Interviewer: The target is a VOC domain-containing protein from a Chloroflexota bacterium, possibly just one domain of it.

Target: MFKGIRGVFIRVADLEEATERYLRLFGGTLTQRHAFEDLGFDTSVITYDNGTYIELISPLDEEGPVARALRSRGEGLHQISFDNDDPRACVEHLRDSEVRLVNDPGRGEPVTQQIFVHPRDVNGVLVQVGNTPFD

Starting minibinder: MDKIFKYYLEIIVAQLYEEYGEPKDQKEFNKILYKELEKLKKKGKLKNIKILDEAFKKVLEKLK

The two are predicted to dock like this:
Amino acid sequence: MFKGIRGVFIRVADLEEATERYLRLFGGTLTQRHAFEDLGFDTSVITYDNGTYIELISPLDEEGPVARALRSRGEGLHQISFDNDDPRACVEHLRDSEVRLVNDPGRGEPVTQQIFVHPRDVNGVLVQVGNTPFD
Amino acid sequence: MDKIFKYYLEIIVAQLYEEYGEPKDQKEFNKILYKELEKLKKKGKLKNIKILDEAFKKVLEKLK
């Protein structure tokens, strides 16, 4: 079942300034710095000793999905990612709880991707569950 | 790279629910992903067409 928060994504306007700020204020280790030019955004991942992370994202263009989210929602929390031992069991629990799931492959399908709880069911917060490509 | 590409595309598109509405199932969500890929293609953002074609095929294989 759910084991707590694995990490968070935070939208920021200026990635370098935010990365410097978070490292100075909260420490951690900058473990990934990568521009996804094809998707129009830039990233920094700060990892802590307990295995959790903060991922900062910022737009590289004016019209991509991150730029649009930044204009409509401002800087702030983009999503919370939950850790779990069994993503199939976690997703089945959420389906039985009748919350709205995004990117749900459906009952009987393996969970090989990320699934999200829609923000309208969790106080405006996008919640990510499921497998990541980094394991 | 295509697993990482899809991973981030899903995350950044999932926050556009006010723009696209609430997808009822994965088929509807994949259509949104496809629309966002087409916008990126039209703007010339998808410069590495060979790599993108492989990632795009995997997204399309999820559309049933």

How does this design sit?

Designer: It has no reliable modelled placement. All structures and outcomes here come from computation, not experiment. Each step is compared with the incumbent, the best design so far.

Interviewer: Where does Q15N stand against the starting design?

Designer: Behind it in predicted binding. This shortens a polar side chain in helix 1, but neither version docks convincingly, so contacts can't say why.

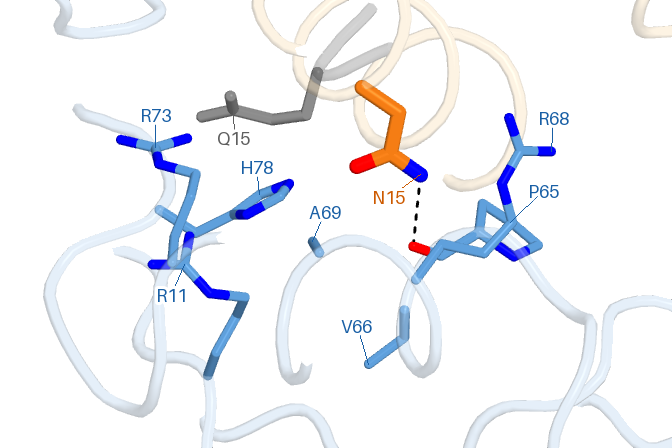
Q15N near target Pro65, Val66 and His78, with old side chains gray, new ones orange and target residues blue. Throughout, dashed lines are the polar contacts of just the one model drawn; only those that persist from model to model count as bonds in the text.

Interviewer: Should A14V be avoided?

Designer: Yes, predicted binding drops. Branched valine generally suits helices less than alanine, a possible cost in helix 1, though placement remains uncertain.

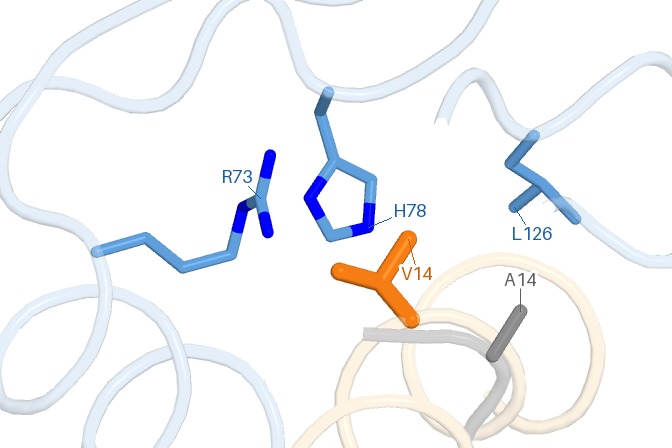
A14V near target Arg73, His78 and Leu126, the old binder laid onto the new pose.

Interviewer: Is the binder worse after Y20S/F29E?

Designer: Yes, it is predicted to bind worse. Helices 1 and 2 each lose an aromatic ring, with no dependable pose to explain the result.

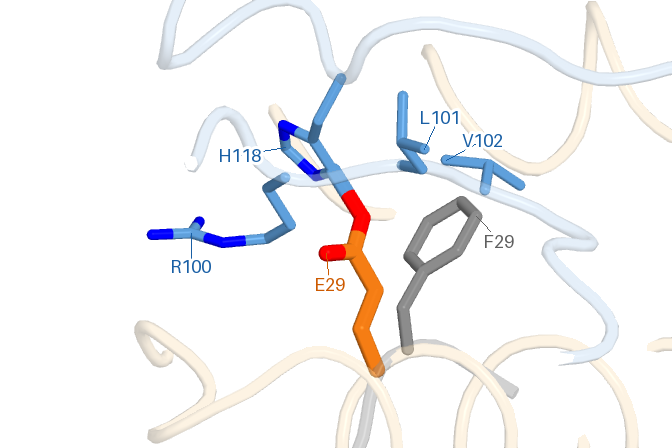
F29E near target Arg100, Leu101, Val102 and His118, the old binder laid onto the new pose.

Interviewer: Where does Q26M/I49M stand?

Designer: Ahead in predicted binding, so it becomes the incumbent. A definite pose appears: Met26 in helix 2 rests on target Asn103 and Asp104, and Met49 in helix 3 on target Leu39, Gly64 and Pro65. Flexible, nonpolar methionine may mould to these surfaces, but neither mutation can be credited alone.

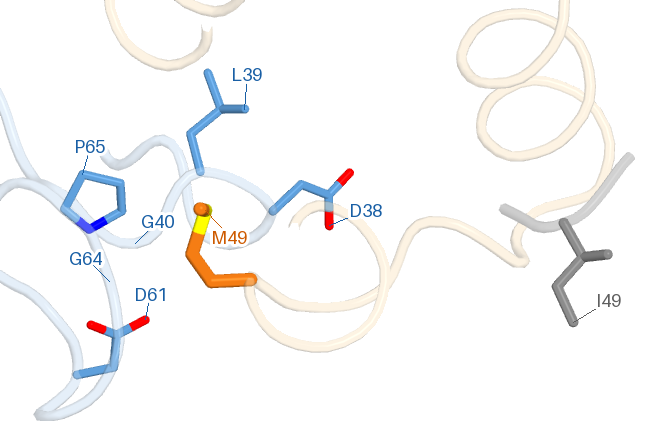
I49M near target Leu39, Gly64 and Pro65, the old binder laid onto the new pose.

Interviewer: Should E10R/E19K be avoided?

Designer: Yes, predicted binding collapses. In helix 1, Glu10 lay against target Gln113 and Gln114, and Glu19 formed a salt bridge with target Arg68. With both charges reversed, the pose becomes unreliable; Lys19 plausibly repels that arginine.

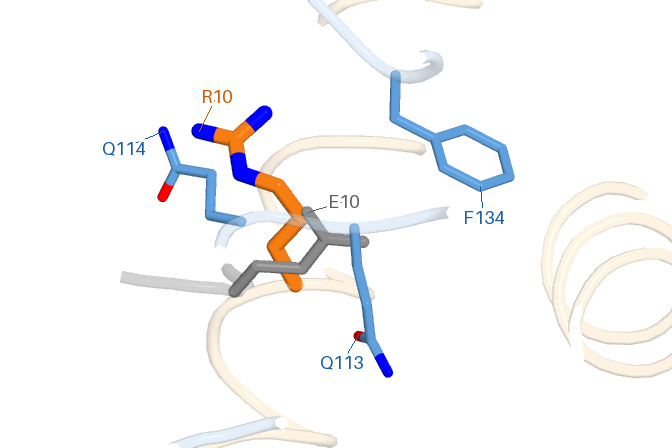
E10R near target Gln113, Gln114 and Phe134.

Interviewer: Is the binder worse after Q15M?

Designer: No, it is predicted to bind better, and Met15 stays. Gln15 touched target Pro65 and hydrogen-bonded to His78. Methionine trades that bond for packing across target Pro65, Val66 and His78, suggesting this pocket prefers a long nonpolar chain. Binder Asn30 also gains a hydrogen bond to target Gln113.

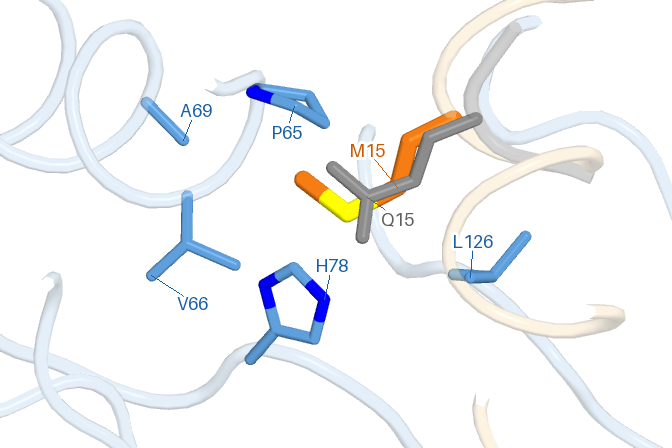
Q15M near target Pro65, Val66 and His78.

Interviewer: Where does L16T stand?

Designer: Far behind in predicted binding. Leu16 in helix 1 leaned on target Pro65; with threonine, the binder has no settled placement. A shorter, more polar chain probably covers that ring poorly.

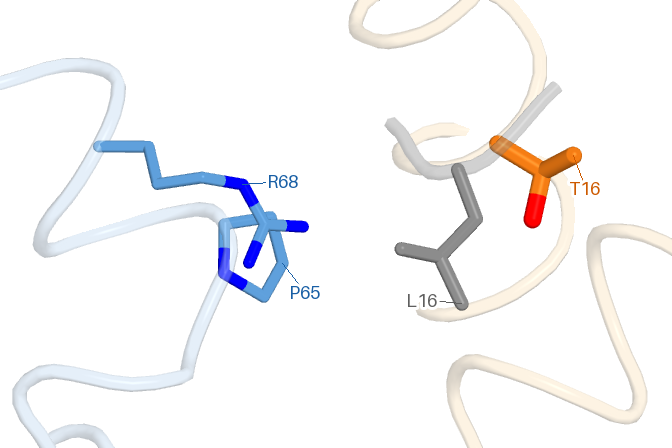
L16T near target Pro65 and Arg68, the variant laid onto the earlier pose.

Interviewer: Should D53E be avoided?

Designer: No, it boosts predicted binding and is kept. Both acids bridge from helix 3 to target Arg68, but glutamate's reach may let the binder settle differently. Binder Tyr7 gains contacts with target Phe9 and Gln114, and binder Glu10 a hydrogen bond to that glutamine, while binder Met49 loses target Asp61 and Gly64.

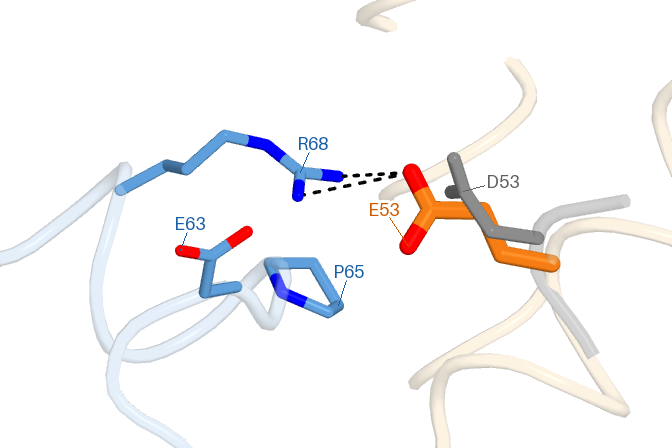
D53E near target Glu63, Pro65 and Arg68.

Interviewer: Is the binder worse after E19L/L46V?

Designer: Yes, the prediction is much worse. Leu19 touches target Pro65 and Arg68 but cannot form the salt bridge, the likelier cause, since binder loop position 46 only grazes target Asp38 either way.

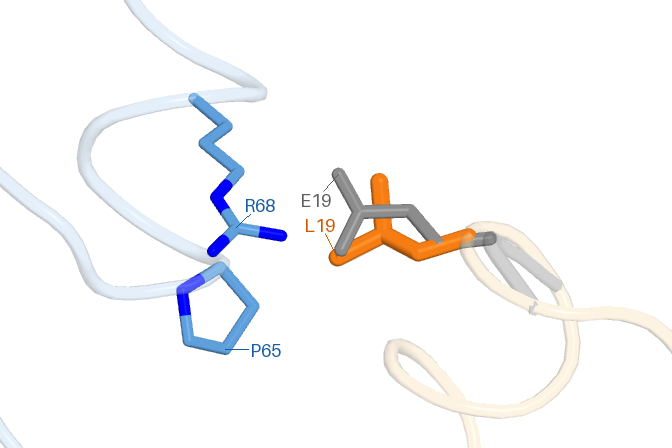
E19L near target Pro65 and Arg68.

Interviewer: Where does D25N stand?

Designer: Far behind in predicted binding, with no trustworthy pose. Asp25, in a binder loop, had no lasting target contact, so the interface doesn't explain this. Perhaps its charge stabilizes the start of helix 2.

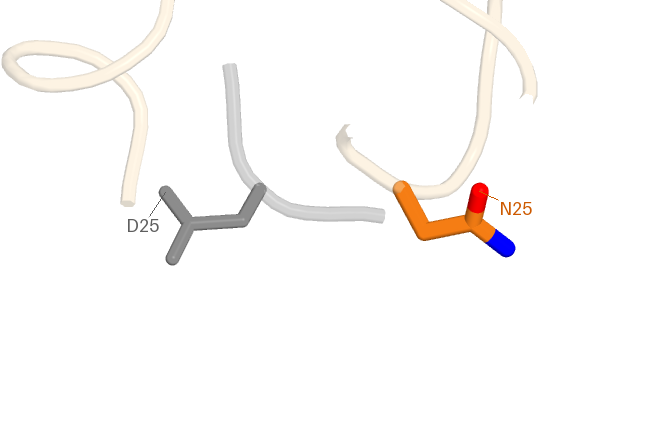
D25N, the variant laid onto the earlier pose, with no target residue close enough to draw.

Interviewer: Should L9A/E19K be avoided?

Designer: Yes, predicted binding plunges and the placement turns uncertain. Leu9 in helix 1 only brushed target Leu39, whereas Glu19 paired with target Arg68. Every replacement of Glu19 so far fares badly, implicating its charge, though each comes with another mutation.

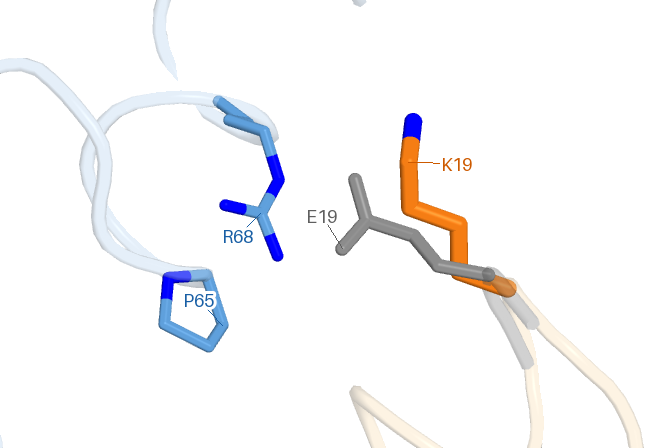
E19K near target Pro65 and Arg68.

Interviewer: Is the binder worse after L9F/I11M?

Designer: Yes, far worse in the prediction. In helix 1, Phe9 presses on target Leu39, and Met11 adds target Phe41 to isoleucine's partners, Phe9 and Phe116. But binder Glu10 loses its hydrogen bond to target Gln113, and binder Lys41 its salt bridge to target Asp38. Extra packing doesn't guarantee a better fit.

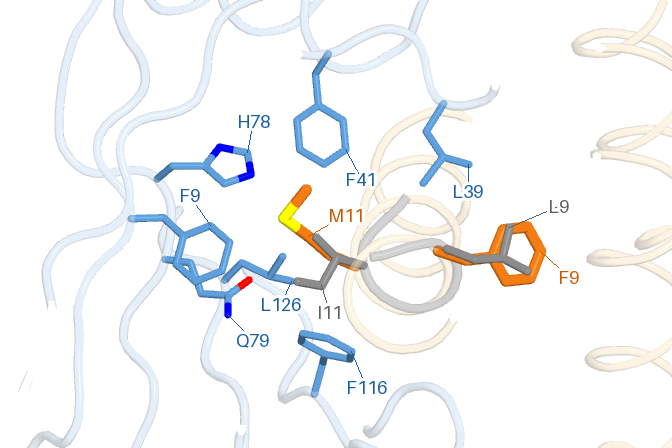
L9F/I11M near target Phe9, Leu39, Phe41 and Phe116.

Interviewer: Where does L40M stand?

Designer: About level in predicted binding, so the incumbent remains. Neither side chain at this helix 2 position steadily touches the target, and the small contact gains elsewhere bring no clear benefit.

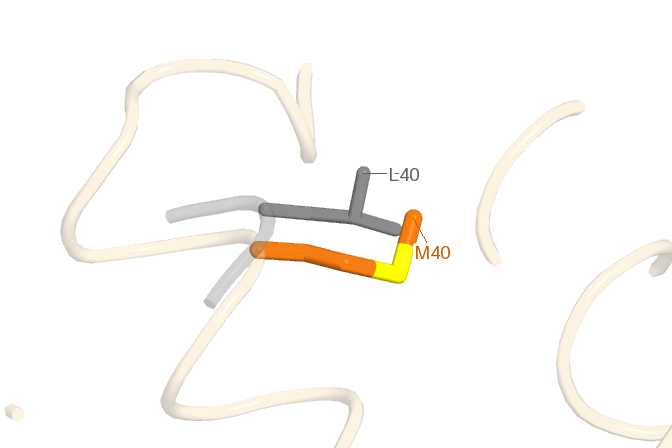
L40M, with no target residue close enough to draw.

Interviewer: Should E10Q/E53A be avoided?

Designer: Yes, predicted binding drops. Gln10 preserves the hydrogen bonds to target Gln113 and Gln114, while Ala53 gives up the salt bridge to target Arg68. I suspect that bridge, although both mutations remove a charge.

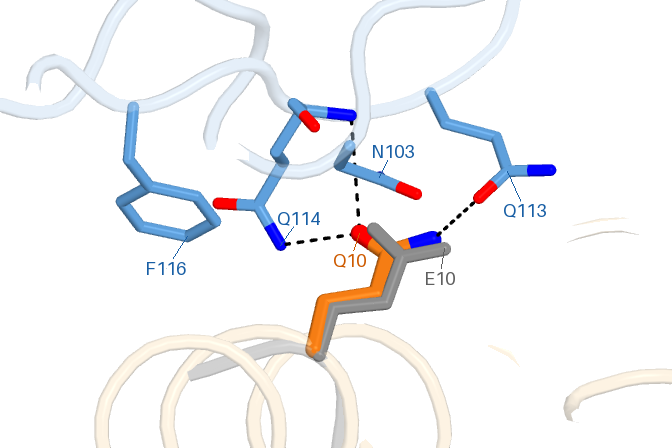
E10Q near target Gln113, Gln114 and Phe116.

Interviewer: Is the binder worse after I11L/L16I?

Designer: Yes, it is expected to bind much worse. Leu11 still meets target Phe9 and Phe116, and Ile16 target Pro65, yet the pose shifts, pulling binder Ala14 off target Leu126 and binder Asn30 off target Asn103. These swaps only move a branch, so shape seems to matter.

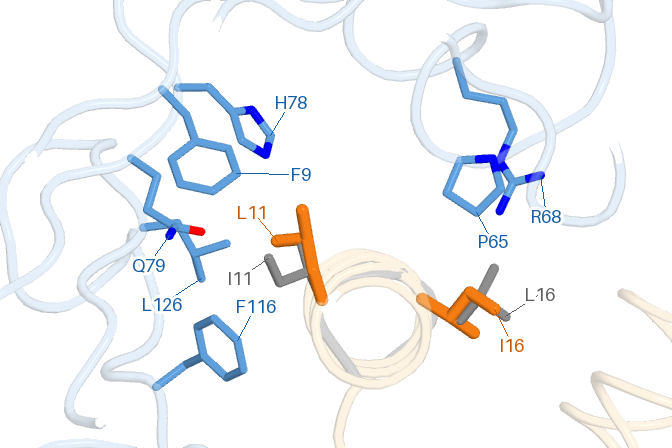
I11L/L16I near target Phe9, Pro65 and Phe116.

Interviewer: Where does I11M/V13L stand?

Designer: Ahead in predicted binding, and both mutations are carried forward. Met11 keeps target Phe9 and exchanges Phe116 for Phe41, and binder Ile12 gains target Leu39. Position 13 makes no regular target contact either way, though leucine may steady helix 1. I11M also appears in the unsuccessful L9F pair, so its companion evidently matters.

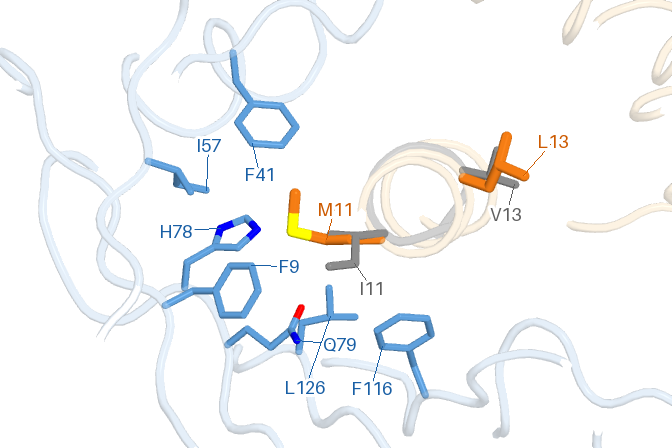
I11M/V13L near target Phe9, Phe41 and Phe116.

Interviewer: Should I12V/K47T be avoided?

Designer: Not necessarily; it's neutral in the prediction, and the incumbent stays. In helix 1, the smaller Val12 keeps target Phe41 but loses Leu39 and Pro65, which appear dispensable for this position. Binder loop position 47 skims target Glu37 and Asp38 before and after.

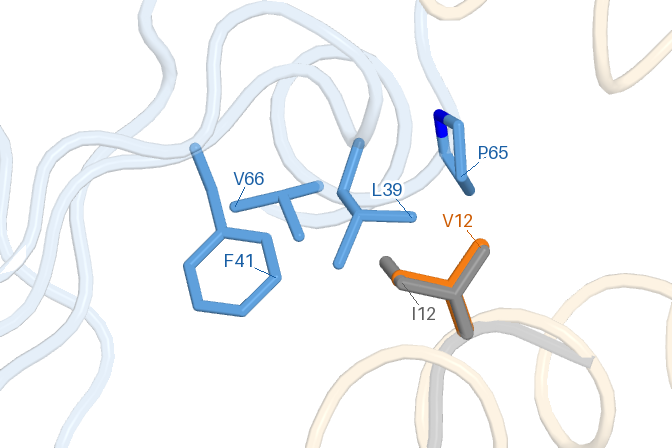
I12V near target Leu39, Phe41 and Pro65.

Interviewer: Is the binder worse after A14V/M15D?

Designer: Yes, predicted binding is far worse. Position 14 moves from target Phe116 and Leu126 to Val102 and Pro119. Asp15 lies by target Pro65 and Arg68, abandoning Val66 and His78, and binder Glu19 loses its salt bridge. Both may contribute: valine already hurts alone, and aspartate, like asparagine, is short and polar for that pocket.

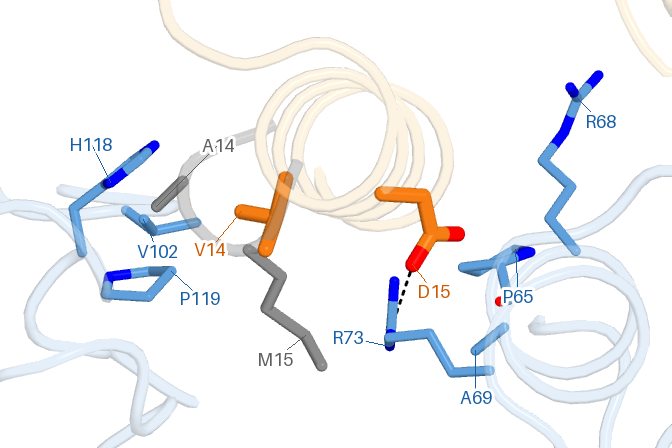
A14V/M15D near target Pro65, Arg68, Val102 and Pro119, the old binder laid onto the new pose.

Interviewer: Where does Y7Q/L46M stand?

Designer: Behind in predicted binding. Gln7 in helix 1 keeps target Gln114 but loses tyrosine's packing on target Phe9 and Pro133 and its hydrogen bond to Tyr53. The missing ring is the likelier cause, as binder position 46 still hardly reaches target Asp38.

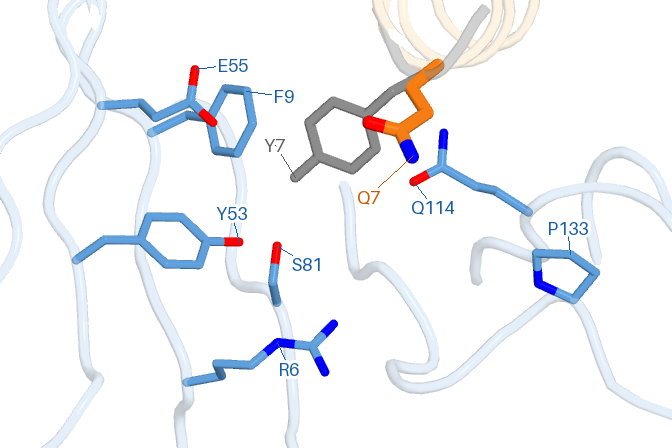
Y7Q near target Phe9, Tyr53, Gln114 and Pro133.

Interviewer: Which design is best overall?

Designer: The one carrying I11M/V13L/Q15M/Q26M/I49M/D53E. It is predicted to bind far better than the start, with a well-defined interface.

Final design: MDKIFKYYLEMILAMLYEEYGEPKDMKEFNKILYKELEKLKKKGKLKNMKILEEAFKKVLEKLK

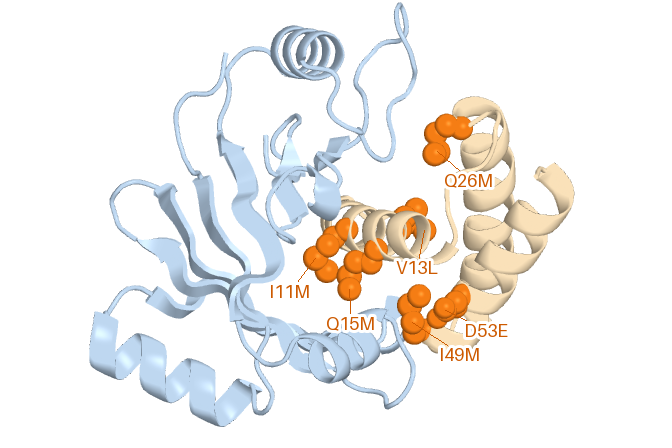
The final complex, target pale blue and binder pale orange, with side chains that differ from the start as orange spheres.

Interviewer: What does this target want from a binder?

Designer: The predictions favor a largely nonpolar face on helix 1. Binder Tyr7 and Tyr8 set rings against target Phe9 and hydrogen-bond to target Tyr53 and Glu55, respectively. Binder Met11 and Ile12 cover target Phe41, while a small Ala14 fits against target Phe116 and Leu126. Position 15 favors a long nonpolar chain by target Val66 and His78, and position 16 leucine on target Pro65. Binder Met26 and Met49 extend the interface on either side.

Around that core, they favor binder glutamates at 19 and 53 for target Arg68, and a hydrogen-bonding side chain at 10 for target Gln114. Binder positions 12, 40 and 47 appear to tolerate modest changes.

They argue against removing those glutamates' charges, losing the ring at 7, placing short polar residues at 15, putting residues that branch near the backbone at 14 or 16, or replacing Asp25 with asparagine. Several of these preferences rest on paired mutations and remain inferences.